The target was a glutaredoxin domain-containing protein from a flowering plant (Mesangiospermae). Its site comprised two stretches of chain: a helix running through a loop into a strand, and the last helix with the hydrophobic C-terminal tail beyond it.

Target sequence: MALVTALVNERPVVIFSKSSCCMCYTIRTLISSFGANPTVYEVDEHPQGKQIEKELKGLGCKPSVPAVFIGEELIGGANEIMSLHLKGQLVPLLLNANAIWL

The binder was an antibody Fv that started as: VH: EVQLVQSGAEVKKPGESLKISCKGSGYTFTDASIGWVRQMPGKGLEWMGIINIEYSHIRYSPSFQGQVTISADKSITTAYLQWSSLKASDTAMYYCARAVFIDGKPAVDLWGQGTLVTVSS VL: DIVMTQTPLSSPVTLGQPASISCRSSQSVENEEGDKRLSWLQQRPGQPPRLLIYEGSTRFSGVPDRFSGSGAGTDFTLKISRVEAEDVGVYYCMQLYEVPLTFGGGTKVEIK

This is the structural model for those sequences.
């Protein structure tokens, strides 16, 4: 049972982050601006942070953060989120995952 | 002028159907969501559900899921609330309300005048 | 569901004196980014609700500055610095954090 799977379970939006990561802050702020309420794990401050980062890398996250899960599904990192946003697809994704209601 | 105008008061009998309306004007209808709120006589406010107009995405309160239908017609900038079979306990004031983002923050910033629905034998 | 509890249920106030209304939620309505998904509404007698404050403390356009909101997490306050006759009505907090959206039970402000 993967630790990342347990941490994203029953949460509409989960963002794995590091406290010093500027791009992580940008992605968190963008997603919150649509009315979402992301659960944020600071992997550099988490007791199991090394294991979390290992699992994120195993899922193909390069760099390991930011890593964004919507509806318990890995969406990707900063590039993937920004690409969805610029294509007008991020809001529908959040709506369809019941992560926002607006 | 930005406004939501609701259909007029209704007097109905149990078992009858009803569809009430909420017409938005003075703004781009697809830029906002429309929610519905019930206020039973002498009571507080209850959120019933909301429709995102642009994407036609609907969310209901669990208490109202299956009890009412929320819909919209973009071509006439109108949202609807409807019952297939009214009960006496549906007697209440029903408000529509607009939900928007103000500087990236959610707010319910505009309310219709209300539609009084009276259901009695 | 997030339960919103308002106190007091009724607030009789001498004209020109302050009023203070408390709203407490059963879980945080503030996300980890610091966004406070809390609004205050006013319902004057015989009228629909209207927005006073959103995001905990931001005054909506056209609302007099005698209305102020404060608080964080689960604990929010609406203050009216000097109650006027037109302020009579019922005040509701509303959480916009998650569906189902929920309201406090209301606080009736009246002139004594």

Residues are numbered sequentially along each chain, not by an antibody scheme. Every structure was predicted and every outcome inferred from those predictions; nothing was measured.

In the starting design, the first baseline, light CDR1 made mostly polar contacts between target Arg28 and Val40. Heavy CDR2 lay against the last helix, while heavy CDR2, heavy CDR3 and light CDR3 gathered around target Trp101 and Leu102.

## Candidate 1: heavy 57

Heavy His57 to Tyr, in CDR2, left computed binding about the same. The histidine had rested on target Leu95 and hydrogen-bonded to its backbone. Tyrosine lost the bond but touched both Leu95 and Asn96, perhaps an even trade. It was not kept.

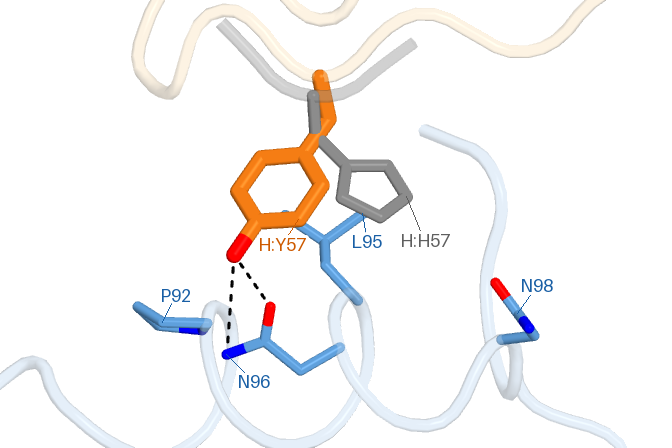
Heavy His57 (gray) to Tyr (orange), with target Pro92, Leu95, Asn96 and Asn98 in blue. The close-ups each come from a single predicted structure, whose polar contacts are dashed; the text follows the consensus of the predictions, so the two can differ.

## Candidate 2: light 32 and 97

Light Glu32 to Met together with light Tyr97 to Gln ranked level with the baseline, which stayed. In CDR1, methionine still touched target Val40 but lacked glutamate's hydrogen bond to that backbone and its contact with Thr39. In CDR3, glutamine only grazed target Asn37, which tyrosine had held through packing and a main-chain hydrogen bond. The contacts did not explain why these losses were tolerated.

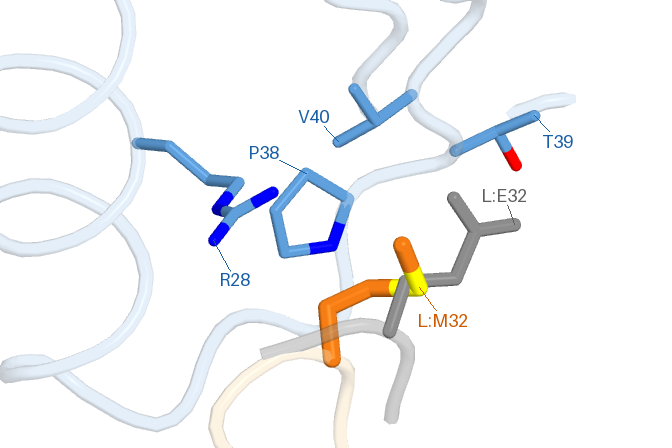
Light Glu32 to Met, with target Arg28, Pro38, Thr39 and Val40.

## Candidate 3: heavy 50

The predicted effect of heavy Ile50 to Asn, in CDR2, was neutral. Hydrophobic contact with target Trp101 gave way to a hydrogen bond to its backbone. Heavy Arg59 also gained bonds to the target backbone, and heavy Ala99 replaced heavy Pro106 against Trp101. The new bonds may only have repaid the cost of taking polar groups out of water. Isoleucine stayed.

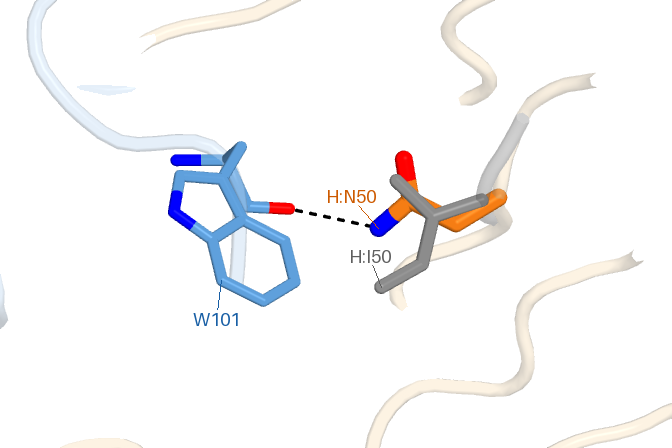
Heavy Ile50 to Asn beside target Trp101.

## Candidate 4: heavy 101 and light 31

Pairing heavy Phe101 to Lys with light Asn31 to Asp made no real difference to the ranking, and neither was retained. Lysine, in CDR3, stayed against target Leu102 but exchanged packing with target Phe34 for a bond to its backbone. Aspartate lost asparagine's hydrogen bonds to target Ala36 and Asn37. The salt bridge to target Arg28 passed from light Glu33 to light Glu32, so gains may have offset losses.

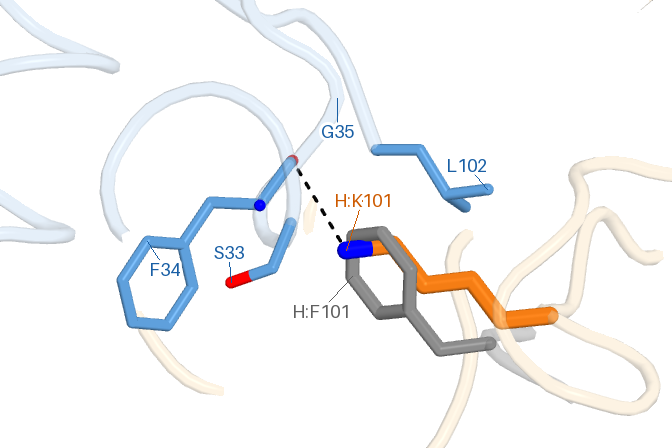
Heavy Phe101 to Lys, with target Ser33, Phe34, Gly35 and Leu102.

## Candidate 5: heavy 99

With heavy Ala99 to Trp, in CDR3, computed binding held steady. Alanine had scarcely reached the target's tail, whereas the indole lay against Leu102. However, heavy Pro106 left target Trp101, and the light chain lost hydrogen bonds to target Trp101 and Val40. The bulk seemed to disturb as much as it added, and alanine remained.

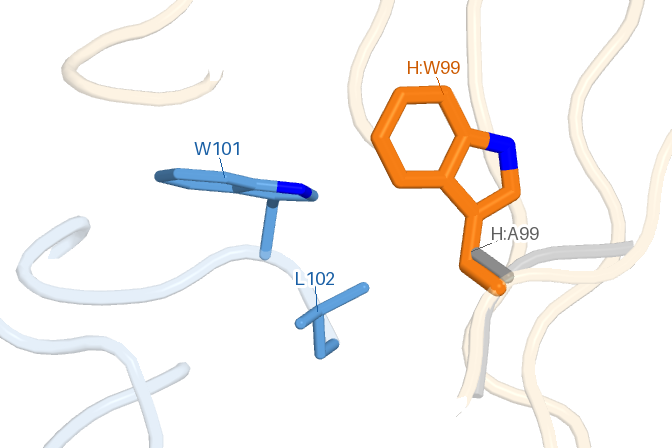
Heavy Ala99 to Trp near target Trp101 and Leu102.

## Candidate 6: heavy 33

Heavy Ser33 to Asn, in CDR1, ranked worse and was dropped. Serine had only brushed target Leu102, while asparagine pressed against it. A larger polar group beside a leucine, with no new hydrogen bond, plausibly cost more in desolvation than the contact returned.

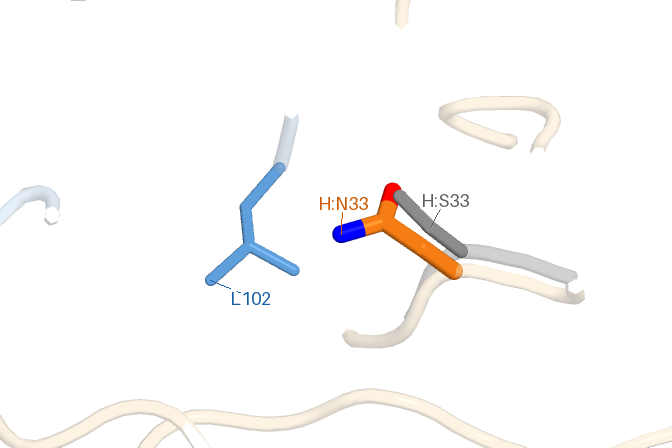
Heavy Ser33 to Asn beside target Leu102.

## Candidate 7: light 37

Light Arg37 to His, in CDR1, had essentially no predicted effect. Arginine had lain over target Gly35, bonding to target Asn37 and the backbones of Ser32 and Ala36. The shorter histidine hardly reached even Asn37, and two other light-chain hydrogen bonds disappeared. Nothing in the contacts accounted for the tolerance. The baseline kept arginine.

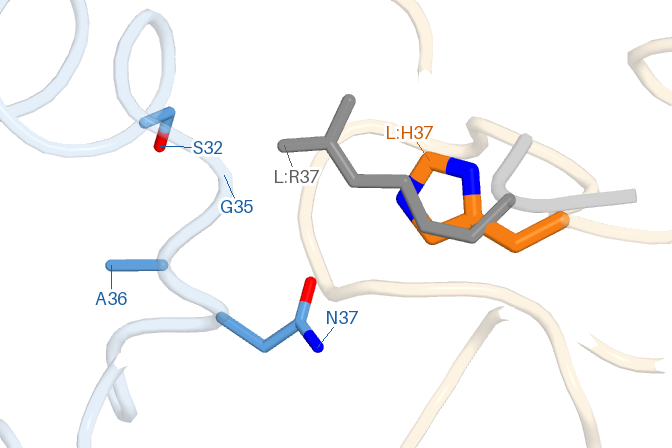
Light Arg37 to His, with target Ser32, Gly35, Ala36 and Asn37.

## Candidate 8: heavy 101

Heavy Phe101 to Met sent computed binding up. Methionine touched the same target residues as the ring, Phe34 and Leu102, while heavy Pro106 gained contact with target Leu102 and heavy Asn52 with target Leu95. A slimmer hydrophobic side chain may have let the loops settle more closely while preserving a nonpolar partner for Phe34. This became the baseline.

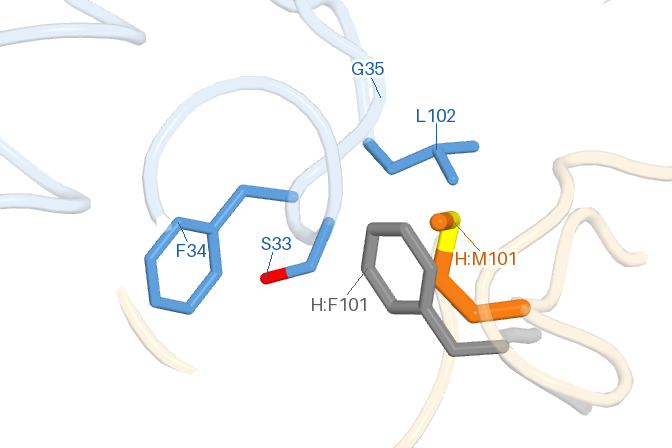
Heavy Phe101 to Met, with target Ser33, Phe34, Gly35 and Leu102.

## Candidate 9: light 99

Light Val99 to Ile, in CDR3, ranked alongside the new baseline and was not adopted. Both branched side chains leaned on target Trp101, and the extra carbon apparently added nothing useful.

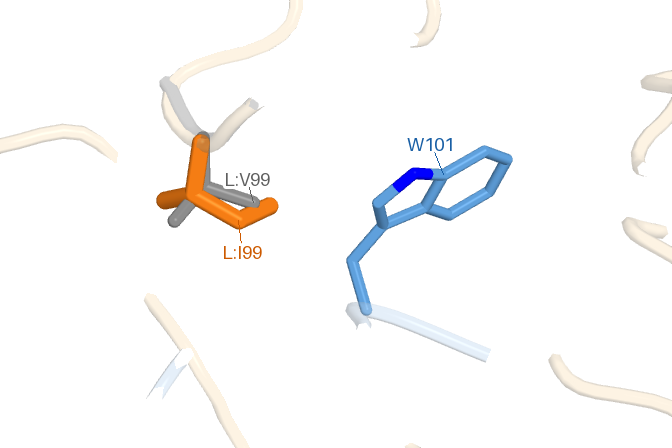
Light Val99 to Ile beside target Trp101.

## Candidate 10: light 33 and 97

For light Glu33 to Val combined with light Tyr97 to Phe, the predicted effect was negative. Valine could not form glutamate's salt bridge to target Arg28, whereas phenylalanine preserved tyrosine's packing and main-chain bond with target Asn37. Light Glu32 also lost its bond to target Val40, and heavy Pro106 its contact with target Leu102. The missing charge was the likelier cause, though neither substitution was tested alone. Both were discarded.

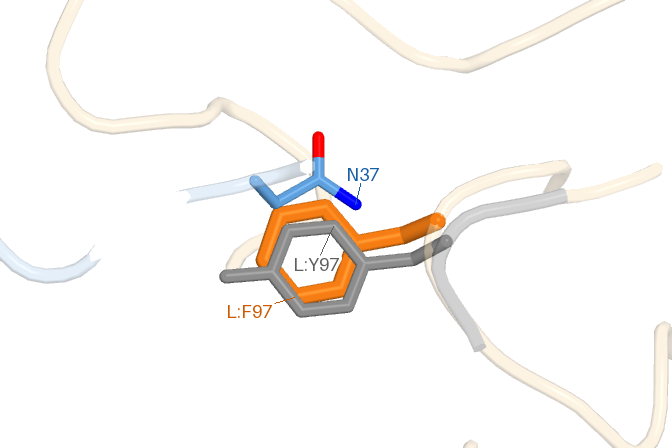
Light Tyr97 to Phe beside target Asn37.

## Candidate 11: light 97

On changing light Tyr97 to Leu, computed binding went down, so tyrosine stayed. The main-chain bond and most of the contact with target Asn37 vanished. Further off, heavy Met101 left target Phe34, heavy Pro106 left target Leu102, and light Glu32 lost its bond to target Val40. Since glutamine had also released Asn37 in candidate 2 without a net penalty, this wider loosening may have mattered more than the local loss.

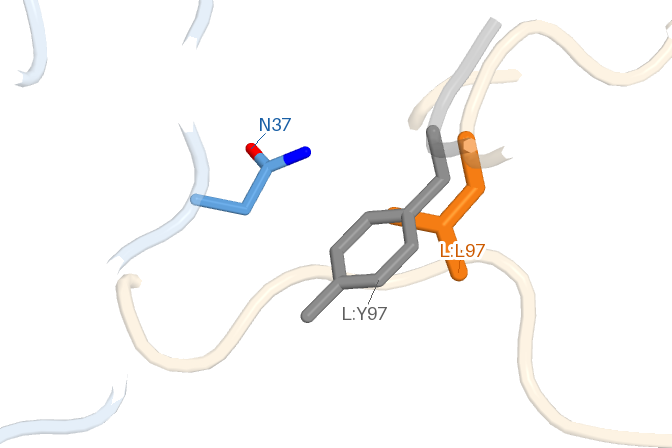
Light Tyr97 to Leu beside target Asn37.

## Candidate 12: heavy 57

Heavy His57 to Tyr, now on the baseline carrying heavy Met101, again left the ranking about where it was. Here histidine had bonded to both target Asn96 and the Leu95 backbone. Tyrosine packed against the two instead, suggesting that those bonds were replaceable. The baseline did not change.

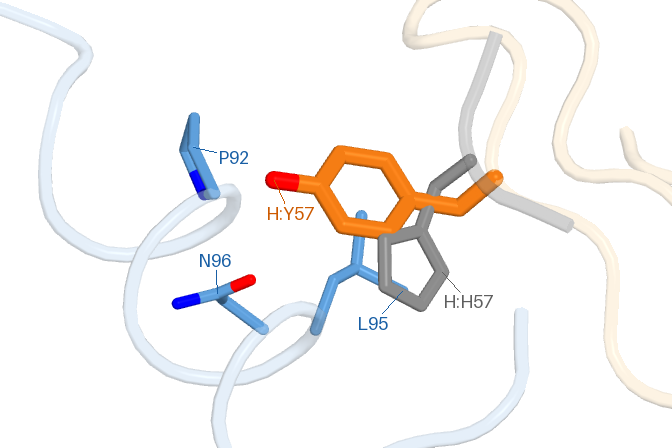
Heavy His57 to Tyr, with target Pro92, Leu95 and Asn96.

## Candidate 13: heavy 99

Heavy Ala99 to Asp ranked worse and was set aside. In this baseline alanine nestled against target Trp101 and Leu102. Aspartate still touched Leu102, and both it and heavy Ser33 gained hydrogen bonds to Trp101, but heavy Pro106 came away from both tail residues and light Glu32 lost its bond to target Val40. As the much larger tryptophan had been tolerated earlier, charge in a hydrophobic setting was a more probable problem than size.

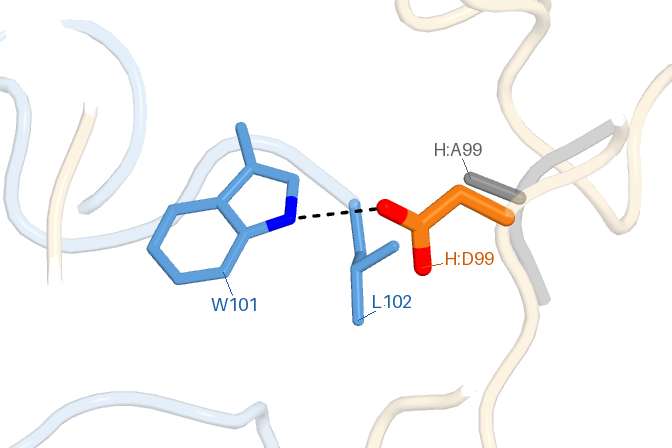
Heavy Ala99 to Asp near target Trp101 and Leu102.

## Candidate 14: heavy 57 and light 99

Heavy His57 to Lys and light Val99 to Ala together had a positive predicted effect, and both entered the baseline. Lysine lay against target Leu95 without histidine's hydrogen bonds, and alanine was almost out of reach of target Trp101, which valine had contacted. These thinner contacts did not explain the gain, and neither substitution could be credited separately.

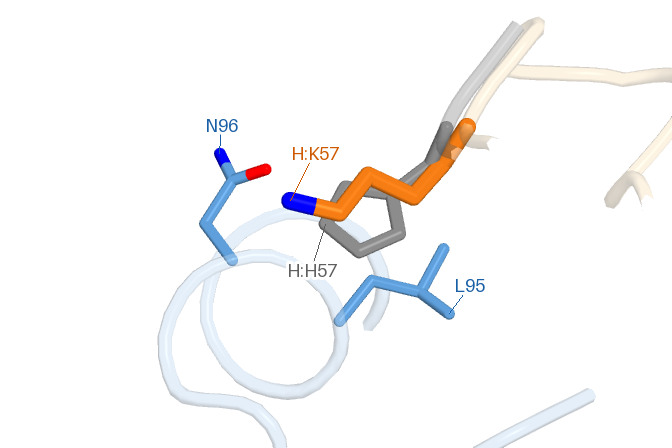
Heavy His57 to Lys near target Leu95 and Asn96.

## Candidate 15: heavy 101

Heavy Met101 to Leu ranked better and was carried forward. Leucine kept the contacts with target Phe34 and Leu102 and gave up one with Gly35, while light Glu32 gained packing against target Val40. Being branched and less flexible than methionine, it may have fitted the same hydrophobic patch with less loss of conformational freedom.

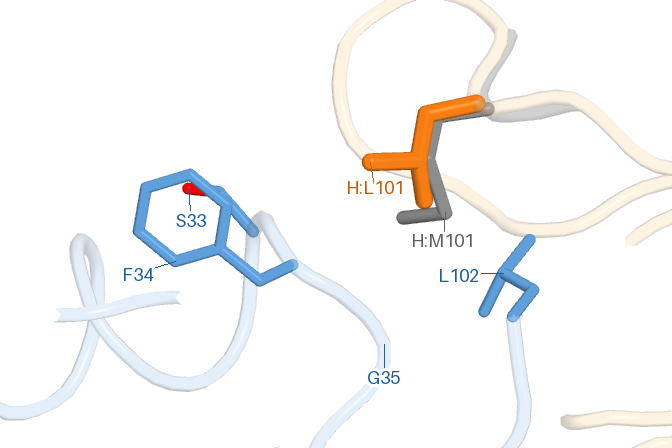
Heavy Met101 to Leu, with target Ser33, Phe34, Gly35 and Leu102.

## The resulting design

Candidate 15 was the best overall. Carrying heavy His57 to Lys, heavy Phe101 to Leu and light Val99 to Ala, it ranked far better than the start, and its interface was predicted with confidence.

Final sequence: VH: EVQLVQSGAEVKKPGESLKISCKGSGYTFTDASIGWVRQMPGKGLEWMGIINIEYSKIRYSPSFQGQVTISADKSITTAYLQWSSLKASDTAMYYCARAVLIDGKPAVDLWGQGTLVTVSS VL: DIVMTQTPLSSPVTLGQPASISCRSSQSVENEEGDKRLSWLQQRPGQPPRLLIYEGSTRFSGVPDRFSGSGAGTDFTLKISRVEAEDVGVYYCMQLYEAPLTFGGGTKVEIK

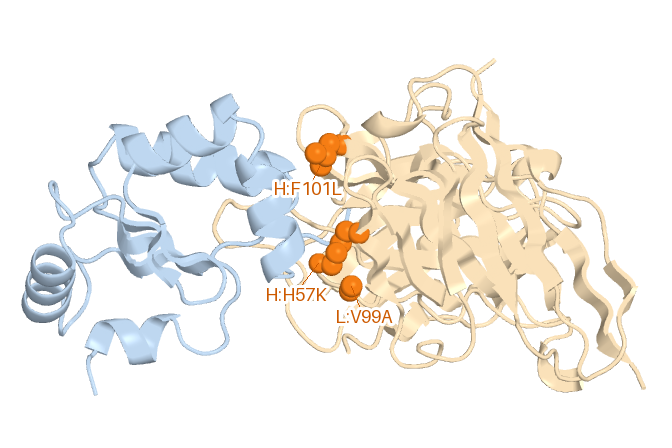
The final complex, with the target pale blue, the binder pale orange and side chains that differ from the start as orange spheres.

## What the target wanted

The predictions favored a largely nonpolar cradle for the target's tail. Heavy Ile50, Ala99 and Pro106 and light Leu96 and Leu101 surrounded target Trp101. The clearest preference was at heavy 101, facing target Phe34 and Leu102, where methionine outranked phenylalanine and leucine outranked methionine.

Along the last helix, heavy Tyr55 covered target Val91, Pro92 and Leu95, with heavy Arg59 bonding to target Asn98 just beyond. Lysine at heavy 57, which bonded to the target Leu95 backbone in the final model, was favored as a pair with a small alanine at light 99.

The polar side of the site was held by light Asn31, Arg37 and Tyr97 around target Asn37, light Glu32 at the target Val40 backbone, and light Glu33 opposite target Arg28. Several of these hydrogen bonds appeared dispensable, but the results suggested keeping an acidic partner for Arg28.

The predictions argued against aspartate at heavy 99, asparagine at heavy 33, leucine at light 97, and valine at light 33 paired with phenylalanine at light 97. Around the tail, an added polar contact never improved the ranking, whereas reshaping a hydrophobic side chain at heavy 101 did.